# Fitting a minibinder to a charged and aromatic face of IF-3

A surface that mixes charged side chains with exposed tyrosines asks two things of a binder. Aromatic rings offer nonpolar area to cover, while the polar groups between them need partners to replace the water they lose. The site considered here, on bacterial translation initiation factor IF-3, posed that problem across its helices and loops.

Target sequence: MGVSKIHYRGKRNQKTQERQTRSNYQIRAKEILLIDHENKQVGVMTPSEAMERAEEVGLDLVEVSPNAKPPVCKIMDYGKYQYEKNKRAREARKKQTKIVLKEIQFRPDTAEHDYQFKKRHVEDFLKNGWKVRATVRFRGREMLHTELGKNMLARLEEDVSELAEVEQPPRMETRVMYMLLTPKSS

Starting minibinder, 66 residues: SLEEREEEAMRIFSFLLRRLRDALAMGDPAAEEWARRLEAFIEELKGDPRFVEMGEIFQEILEESQ

The predicted pose of the binder on its target:
């Protein structure tokens, strides 16, 4: 009983959800340009007249170009249209290359044991094929000694030089110095 | 054949979806029964990756009608 409490009050958020494709009784225009199920342009008519034609062939009236003047509607199977649209969107997401970026933060005066611990994580990330954004965050009077962050990032670069290339050299942005490392191709 | 099963499933889906959407747009209380039928049909297809999108479309309609 997953549907016993359907509320017939749809919310539309014009910005968040692309204008939903309207069909049949949802079409509000007074006149539309009809394209039939064989892709023949029939002409301008009311939605009611166009829906009669769609019913004759057992299909739907779908508002394919709502912003045209008049809006363009086509006789087709709405369910099949929406299914194919969603299927294509899912397949496109699967083909997207996933880029993994890991961030690791240091202090300008990071102690040796903390440095080695974080360096091990950087090495692991690079061995997994992931980019690493190494950052140094400065607070207050630490800004007087930004060379400490630069020196540490230079040390890190040298220490992982066999695993990585520098994609973006050390840069200061406000109170954060960062460097971007890309794994070397295997 | 697999193509015949997919075409049959699509025909049933399209029919139920049309009935549900039309009933919702018209405020017809029959919408509840059409929604139950569509849900049952989608449940019969559960686990078949060819028809995952049908469930997504149904869920979108439920969320929109909230």
């Amino acid at each position: 009983m997953g549907v016993s409490k359907i509320h017939y009050r749809g919310k539309r958020n014009q910005k968040t959800q692309e204008r939903q494709t309207r069909s049949n009784y949802q079409i509000r225009a007074k006149e539309i340009l009809l394209i039939d199920h064989e892709n023949k342009q029939v002409g301008v008519m009311t939605p009611s007249e166009a829906m009669e034609r769609a019913e004759e062939v057992g299909l739907d009236l779908v508002e394919v170009s709502p912003n045209a003047k008049p809006p363009v509607c086509k006789i087709m199977d709405y369910g099949k249209y929406q299914y194919e649209k969603n299927k294509r969107a899912r397949e496109a997401r699967k083909k997207q290359t996933k880029i993994v970026l890991k961030e690791i933060q240091f202090r300008p005066d990071t102690a040796e044991h903390d440095y080695q611990f974080k360096k091990r994580h950087v090495e692991d990330f690079l061995k997994n094929g992931w980019k690493v954004r190494a950052t140094v965050r400065f607070r207050g009077r630490e800004m007087l000694h930004t060379e400490l962050g630069k020196n540490m990032l230079a040390r890190l670069e040298e220490d992982v030089s066999e695993l990585a290339e520098v994609e973006q050299p050390p840069r200061m942005e406000t109170r954060v110095m960062y460097m971007l490392l890309t794994p070397k191709s295997s | 054949s697999l193509e015949e099963r997919e075409e049959e499933a699509m025909r049933i889906f399209s029919f139920l979806l049309r009935r549900l959407r039309d009933a919702l747009a018209m405020g017809d209380p029959a919408a509840e029964e059409w929604a139950r039928r569509l849900e049952a049909f989608i449940e019969e297809l559960k686990g078949d990756p060819r028809f995952v999108e049908m469930g997504e479309i149904f869920q979108e309609i439920l969320e929109e009608s909230q």

All structures and binding outcomes here were predicted by modelling, and none was measured.

In the starting model, the binder's first helix ran along the target from Tyr83 to Tyr25, meeting Asp77, Tyr78 and Asp60 on the way. Its third helix lay against the target helix carrying Gln82, Tyr83 and Arg90. Each mutant carried one replacement in the binder and was compared with the reference, meaning the best design up to that point.

## p.Arg18Lys

Replacing Arg18 with lysine in the first helix was predicted to impair binding. The arginine had rested against target Asp60, formed a salt bridge with it and donated a hydrogen bond to the backbone of target Gly58. Lysine kept the bridge, added another to target Glu55, and lay against Gly58 and Leu59, bonding to the latter's backbone.

Nearby, however, binder Arg21 took up a salt bridge with Asp60 and gave up its hydrogen bonds to target Gln26, Tyr78 and the Thr21 backbone. That rearrangement may have cost more than the new ion pairs returned. Conserving the charge was not enough, and the starting design remained the reference.

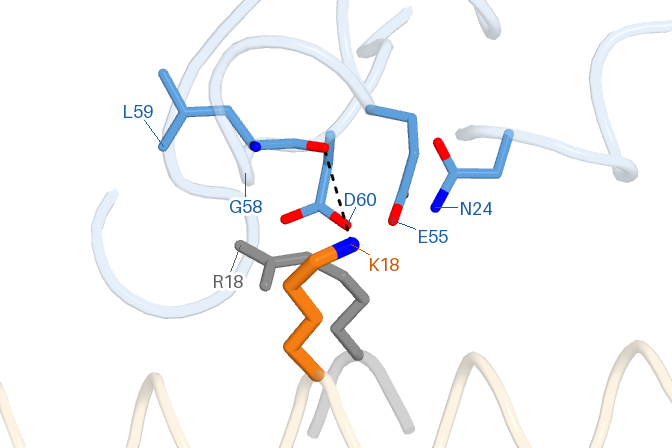
The p.Arg18Lys replacement, with the old side chain in gray, the new one in orange, and target residues including Glu55, Gly58, Leu59 and Asp60 in blue. Here and below, any dashes link polar atoms that lie close in one sampled model; the text goes by what most predictions agree on, which may be fewer bonds.

## p.Glu32Arg

Computed binding fell sharply with p.Glu32Arg, a charge reversal in the second helix. The glutamate had only grazed target Ser4 and Lys5. The mutant could not be placed on the target with confidence, so the arginine's contacts were unknown. Repulsion from the positively charged stretch around Lys5 was a plausible cause, though no reliable structure supported it. Glu32 was kept.

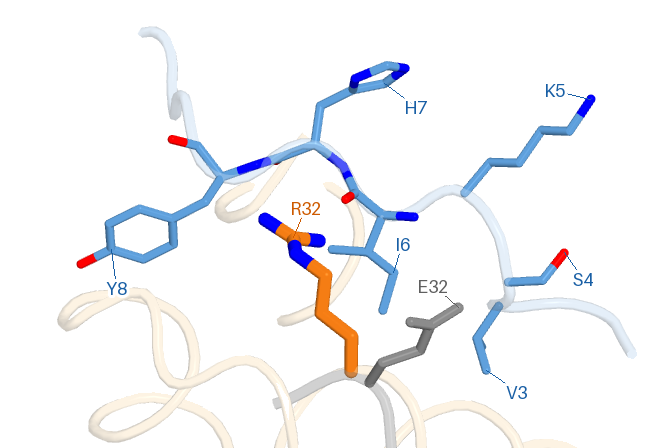
The p.Glu32Arg mutant laid onto the earlier design's pose, beside target residues Val3 to Tyr8.

## p.Phe13Leu

The p.Phe13Leu mutant, altered in the first helix, ranked better than the starting design. Phenylalanine had pressed against target Gly79, whereas leucine made no lasting contact with the target, and the binder shifted position. Binder Ile57 gained packing against target Lys87 and Arg90. Binder Arg21 found a hydrogen bond to target Gln82 while losing those to Ser23 and the Thr21 backbone, and binder Leu17 came away from target Tyr78.

Glycine has no side chain, so a ring facing it meets the target's backbone directly. The smaller leucine may have let the binder settle more favorably against that helix. This mutant became the reference.

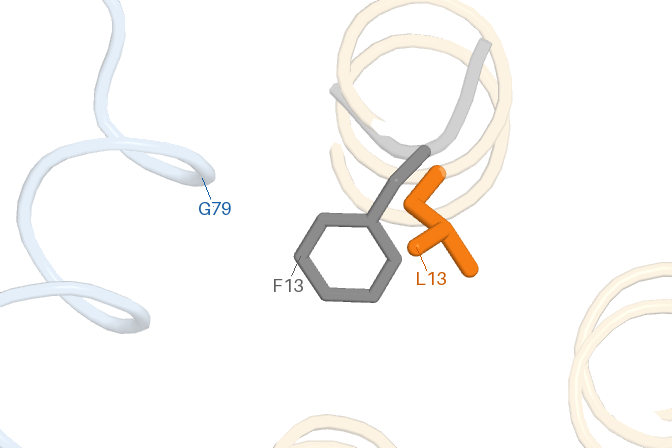
Close-up of p.Phe13Leu with target Gly79.

## p.Met26Phe

With p.Met26Phe, computed binding stayed about level. Methionine in the first helix had leaned on target Tyr25, and phenylalanine did the same, while neighboring binder Ala25 lost its contact with that ring. Both a flexible thioether and an aromatic ring can cover tyrosine, and here the exchange offered no evident advantage. The reference kept Met26.

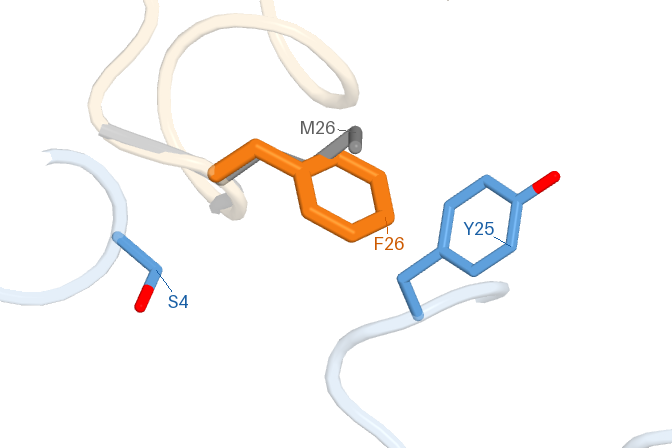
The p.Met26Phe replacement near target Ser4 and Tyr25, with the old binder laid onto the new pose.

## p.Ala25Leu

Enlarging binder Ala25 to leucine was predicted to destabilize the complex. Like the alanine, leucine touched target Tyr25, but binder Asp22, roughly a turn earlier in the first helix, no longer did. The methyl group probably already filled the available space, so extra bulk displaced a neighbor's contact. The replacement was dropped.

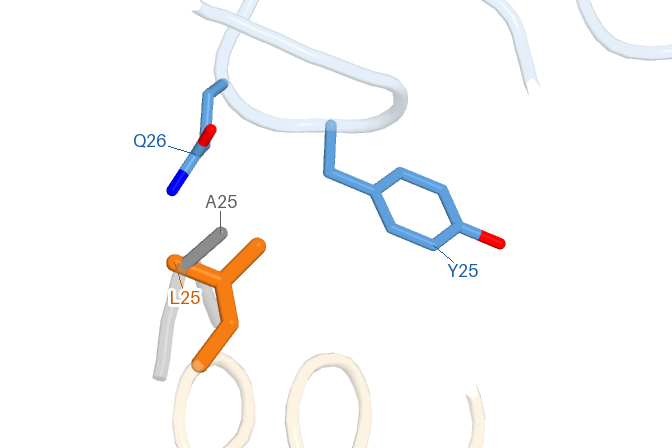
Close-up of p.Ala25Leu with target Tyr25 and Gln26.

## p.Arg18Tyr

Tyrosine at binder position 18 ranked worse than arginine. It still lay against target Asp60, but its neutral ring could not form the salt bridge. The binder shifted: Leu17 regained target Tyr78, Arg21 exchanged its hydrogen bond to target Gln82 for bonds to Ser23 and Gln26, and Asp22 left target Tyr25.

Together with the lysine mutant, this suggested that the site favored arginine's particular combination of charge, reach and hydrogen-bonding geometry. Arg18 stayed.

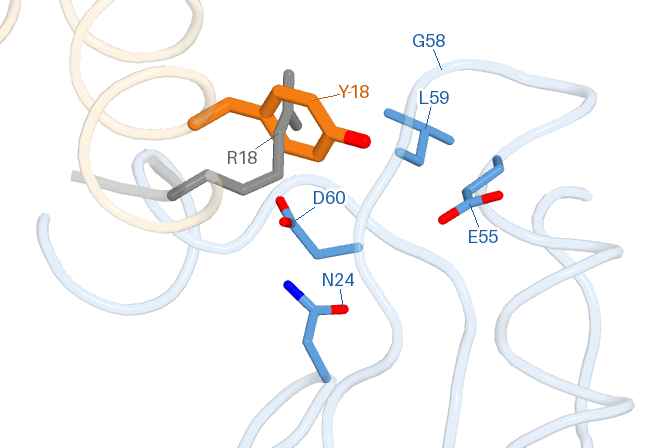
Close-up of p.Arg18Tyr with target Asn24, Glu55, Gly58, Leu59 and Asp60.

## p.Asp22Leu

The p.Asp22Leu replacement left predicted binding essentially unchanged. Aspartate had sat against target Tyr25, and leucine covered both that ring and target Asn24, while binder Arg18 gained contact with target Gly58. A nonpolar side chain was therefore tolerated at this first-helix position, but the added contact brought no clear benefit, and it was not carried forward.

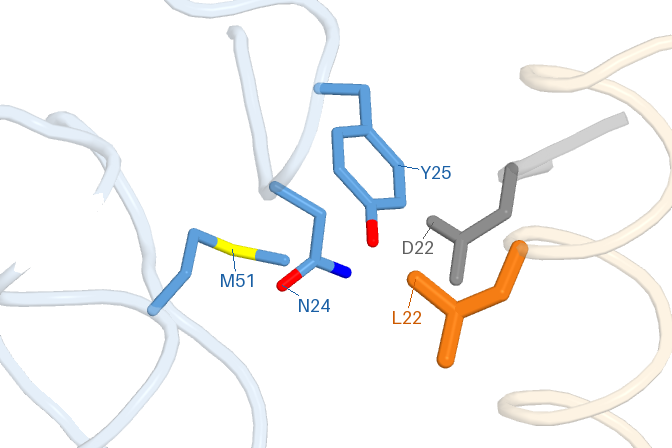
Close-up of p.Asp22Leu with target Asn24, Tyr25 and Met51.

## p.Asp22Thr

Threonine at the same position also ranked about even with the reference. It rested on target Tyr25 as the aspartate had, with no other contact changes noted. Since acidic, nonpolar and small polar side chains fared alike, the position seemed to depend little on charge in this design. Asp22 was retained.

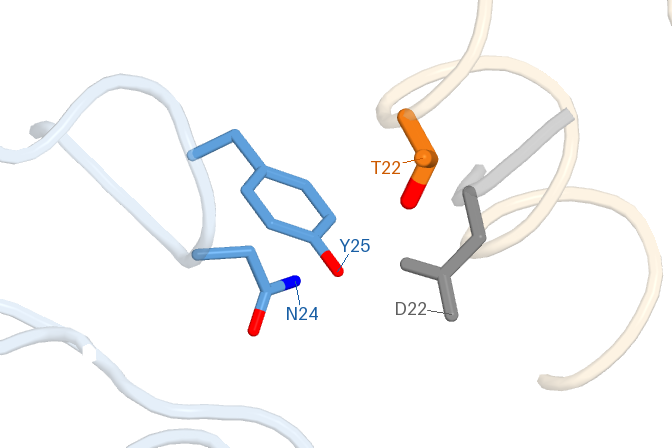
Close-up of p.Asp22Thr with target Asn24 and Tyr25.

## p.Ser65Glu

Computed binding went up with p.Ser65Glu, at the end of the third helix. Serine had only brushed target Gln20, and glutamate made similarly faint contact with Gln20 and Tyr78. The clearer changes lay elsewhere. Binder Leu17 returned to target Tyr78, and binder Arg21 recovered its hydrogen bonds to target Ser23 and the Thr21 backbone, releasing Gln82. Binder Glu60 lost a salt bridge to target Arg90.

The benefit may have been indirect, through better seating of the first helix, or may have reflected longer-range attraction to a basic target. The new reference carried both p.Phe13Leu and p.Ser65Glu.

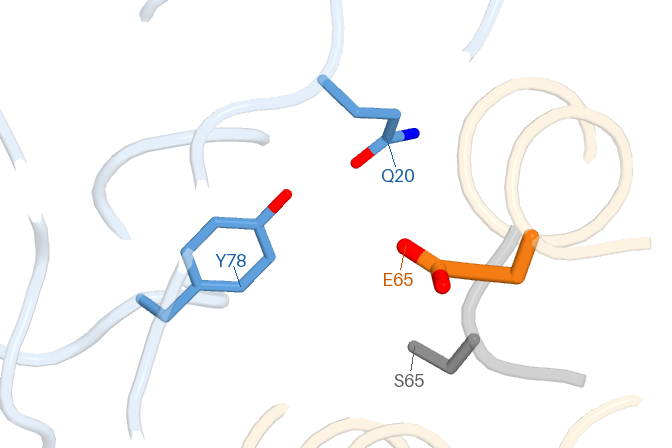
Close-up of p.Ser65Glu with target Gln20 and Tyr78.

## p.Met54Lys

The p.Met54Lys replacement in the third helix was predicted to make little difference to binding. Methionine had lain against target Tyr83, and lysine preserved that contact, presumably through the hydrocarbon part of its side chain. Binder Glu60 also gained a salt bridge to target Arg93, without any clear overall benefit. The reference kept Met54.

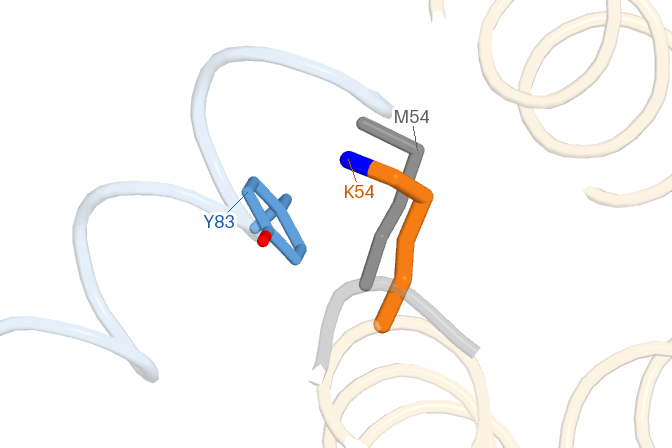
Close-up of p.Met54Lys with target Tyr83.

## p.Ala25His

Histidine in place of binder Ala25 was predicted to impair binding severely. The imidazole maintained contact with target Tyr25, but binder Asp22 lost the hydrogen bond to target Asn24 that it made in this reference. As with leucine, a larger side chain disturbed the neighboring turn, which pointed to crowding. That modest contact change did not explain the size of the drop. Alanine remained.

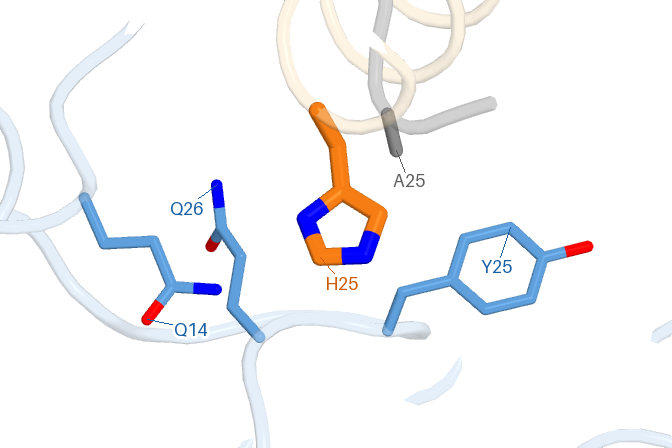
Close-up of p.Ala25His with target Gln14, Tyr25 and Gln26.

## p.Arg18Gln

The p.Arg18Gln mutant ranked far worse than the reference. Glutamine still touched target Asp60 and formed a hydrogen bond to target Ser23, but the salt bridge was gone. Binder Arg21 let go of Ser23 and the Thr21 backbone and turned to target Gln82. Binder Leu17 lost target Tyr78, while binder Asp22 gained packing against target Asn24.

Lysine, tyrosine and glutamine had each altered the bonding of Arg21. Arg18 therefore probably helped position its neighbor as well as pairing with Asp60, and it was kept.

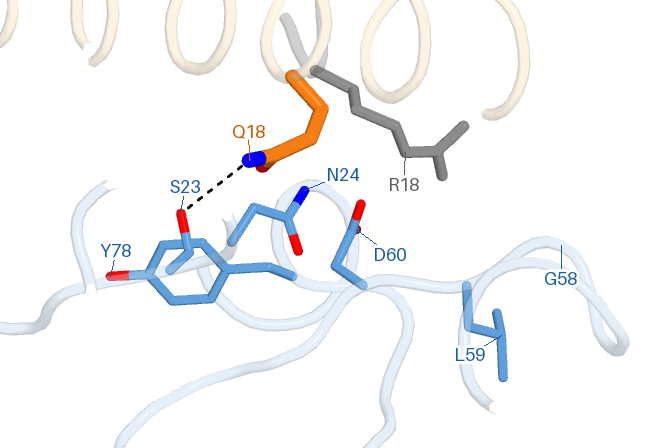
Close-up of p.Arg18Gln with target residues including Ser23, Asp60 and Tyr78.

## p.Ala25Tyr

Computed binding went down when binder Ala25 became tyrosine. The new ring met the target's own Tyr25, as the alanine had, and the hydrogen bond from binder Asp22 to target Asn24 was again lost. Aliphatic and aromatic substitutes had now both fared worse than alanine, consistent with limited room, although the penalty did not simply follow size. The reference was unchanged.

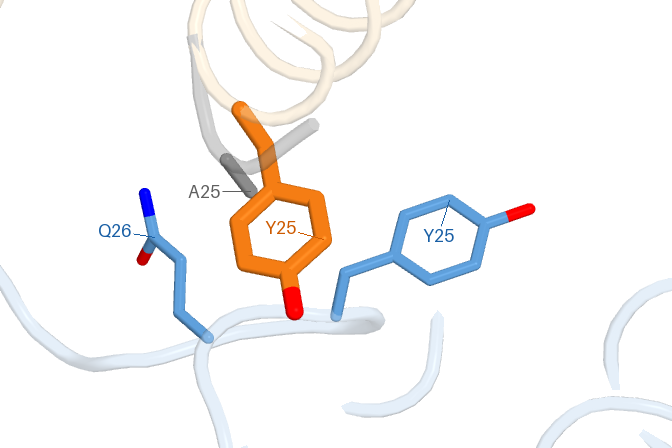
Close-up of the binder's p.Ala25Tyr replacement with target Tyr25 and Gln26.

## p.Ile61Val

Shortening Ile61 to valine in the third helix was predicted to destabilize the complex. Isoleucine had packed against target Gln82, and valine touched both Gln82 and Asn86. Binder Glu60 gained a salt bridge to target Arg93, and binder Glu64 gained hydrogen bonds to target Asn86 and, through its backbone, Gln20. On the first helix, Asp22 lost its bond to target Asn24.

The added polar contacts did not translate into a better prediction. Removing a methylene may have loosened the nonpolar fit, though the contacts did not establish this. Ile61 stayed.

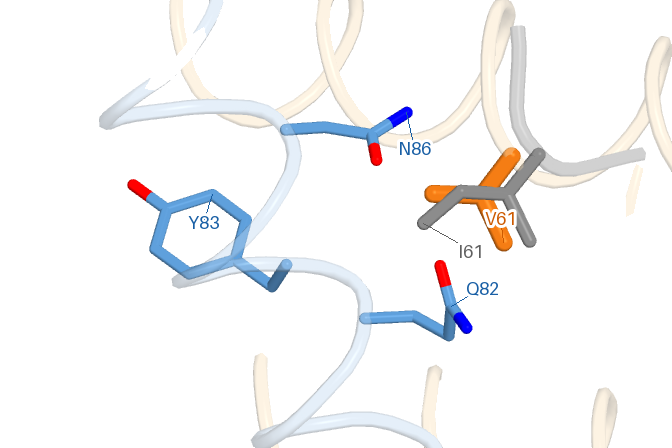
Close-up of p.Ile61Val with target Gln82, Tyr83 and Asn86.

## p.Met10Leu

The p.Met10Leu replacement in the first helix lowered computed binding. Both side chains lay against target Lys80 and Tyr83, but with leucine the binder shifted. Binder Glu6 gained a hydrogen bond to Tyr83, and binder Glu60 a salt bridge to target Arg90. Binder Leu17 left target Tyr78, and binder Arg21 traded target Ser23 and the Thr21 backbone for Gln82.

Branched leucine probably could not follow the surface as flexible methionine did, with consequences farther along the helix. Met10 was retained.

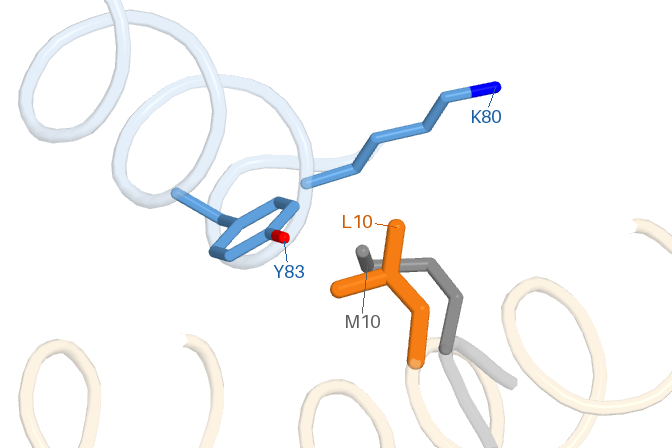
Close-up of p.Met10Leu with target Lys80 and Tyr83.

## p.Glu60Ile

Isoleucine in place of binder Glu60 ranked worse. The glutamate, in the third helix, had made only glancing contact with target Asn86 and Arg93, and isoleucine merely skimmed Asn86. Binder Leu17 lost its packing on target Tyr78, and binder Arg21 lost hydrogen bonds to Tyr78 and the target's Thr21 backbone. Removing a negative charge near a basic helix may have contributed, but the local contacts did not account for these distant changes. The replacement was not adopted.

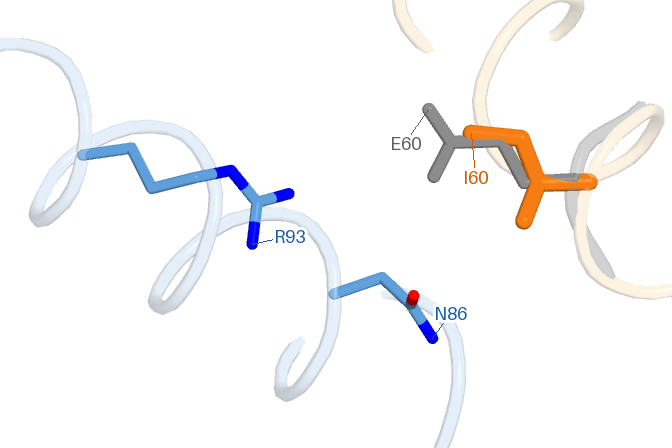
Close-up of p.Glu60Ile with target Asn86 and Arg93.

## The best design and what IF-3 favored

The best design combined p.Phe13Leu and p.Ser65Glu. It ranked far better than the starting minibinder, and its interface was predicted with confidence.

Final sequence: SLEEREEEAMRILSFLLRRLRDALAMGDPAAEEWARRLEAFIEELKGDPRFVEMGEIFQEILEEEQ

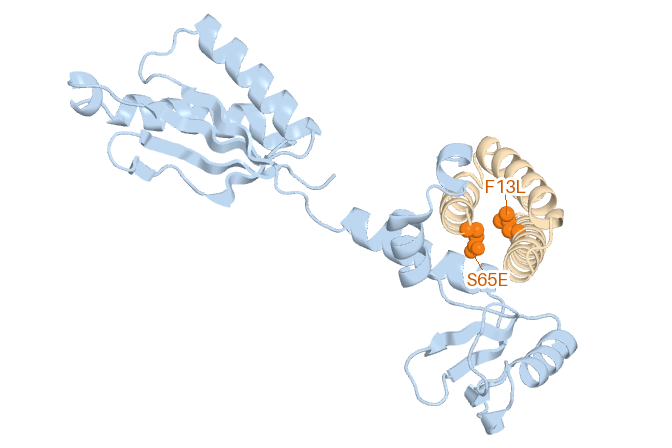
The whole final complex, with the target in pale blue, the binder in pale orange and the side chains that differ from the start as orange spheres.

The predictions favored a first helix with a polar center and well-fitted nonpolar residues on either side. Binder Arg18 paired with target Asp60, and no substitute tested matched it. Binder Arg21 bonded to target Gln20, Ser23, Gln26, Tyr78 and the Thr21 backbone, while Ser14 bonded to target Asp77 and Leu17 covered Tyr78. These last binder positions were never replaced, so their importance was inferred from the models.

Around that center, the predictions preferred flexible methionine at binder position 10, leucine over phenylalanine at 13, and a small alanine at 25 against target Tyr25. Positions 22, 26 and 54 accepted the alternatives tried, all of which kept contact with a target tyrosine.

On the third helix, binder Met54, Ile57 and Phe58 surrounded target Tyr83, Ile61 suited target Gln82 better than valine did, and Glu56 paired with target Arg90. Glutamate was favored at peripheral binder positions 32, 60 and 65, although acidity was not welcome everywhere: binder Glu53 sat close to the like charge of target Glu91.

The predictions argued against bulk at position 25, a positive charge at 32, and giving up arginine at 18. They also cautioned against judging a replacement by its new contacts alone, since several mutants gained hydrogen bonds or salt bridges and still ranked worse.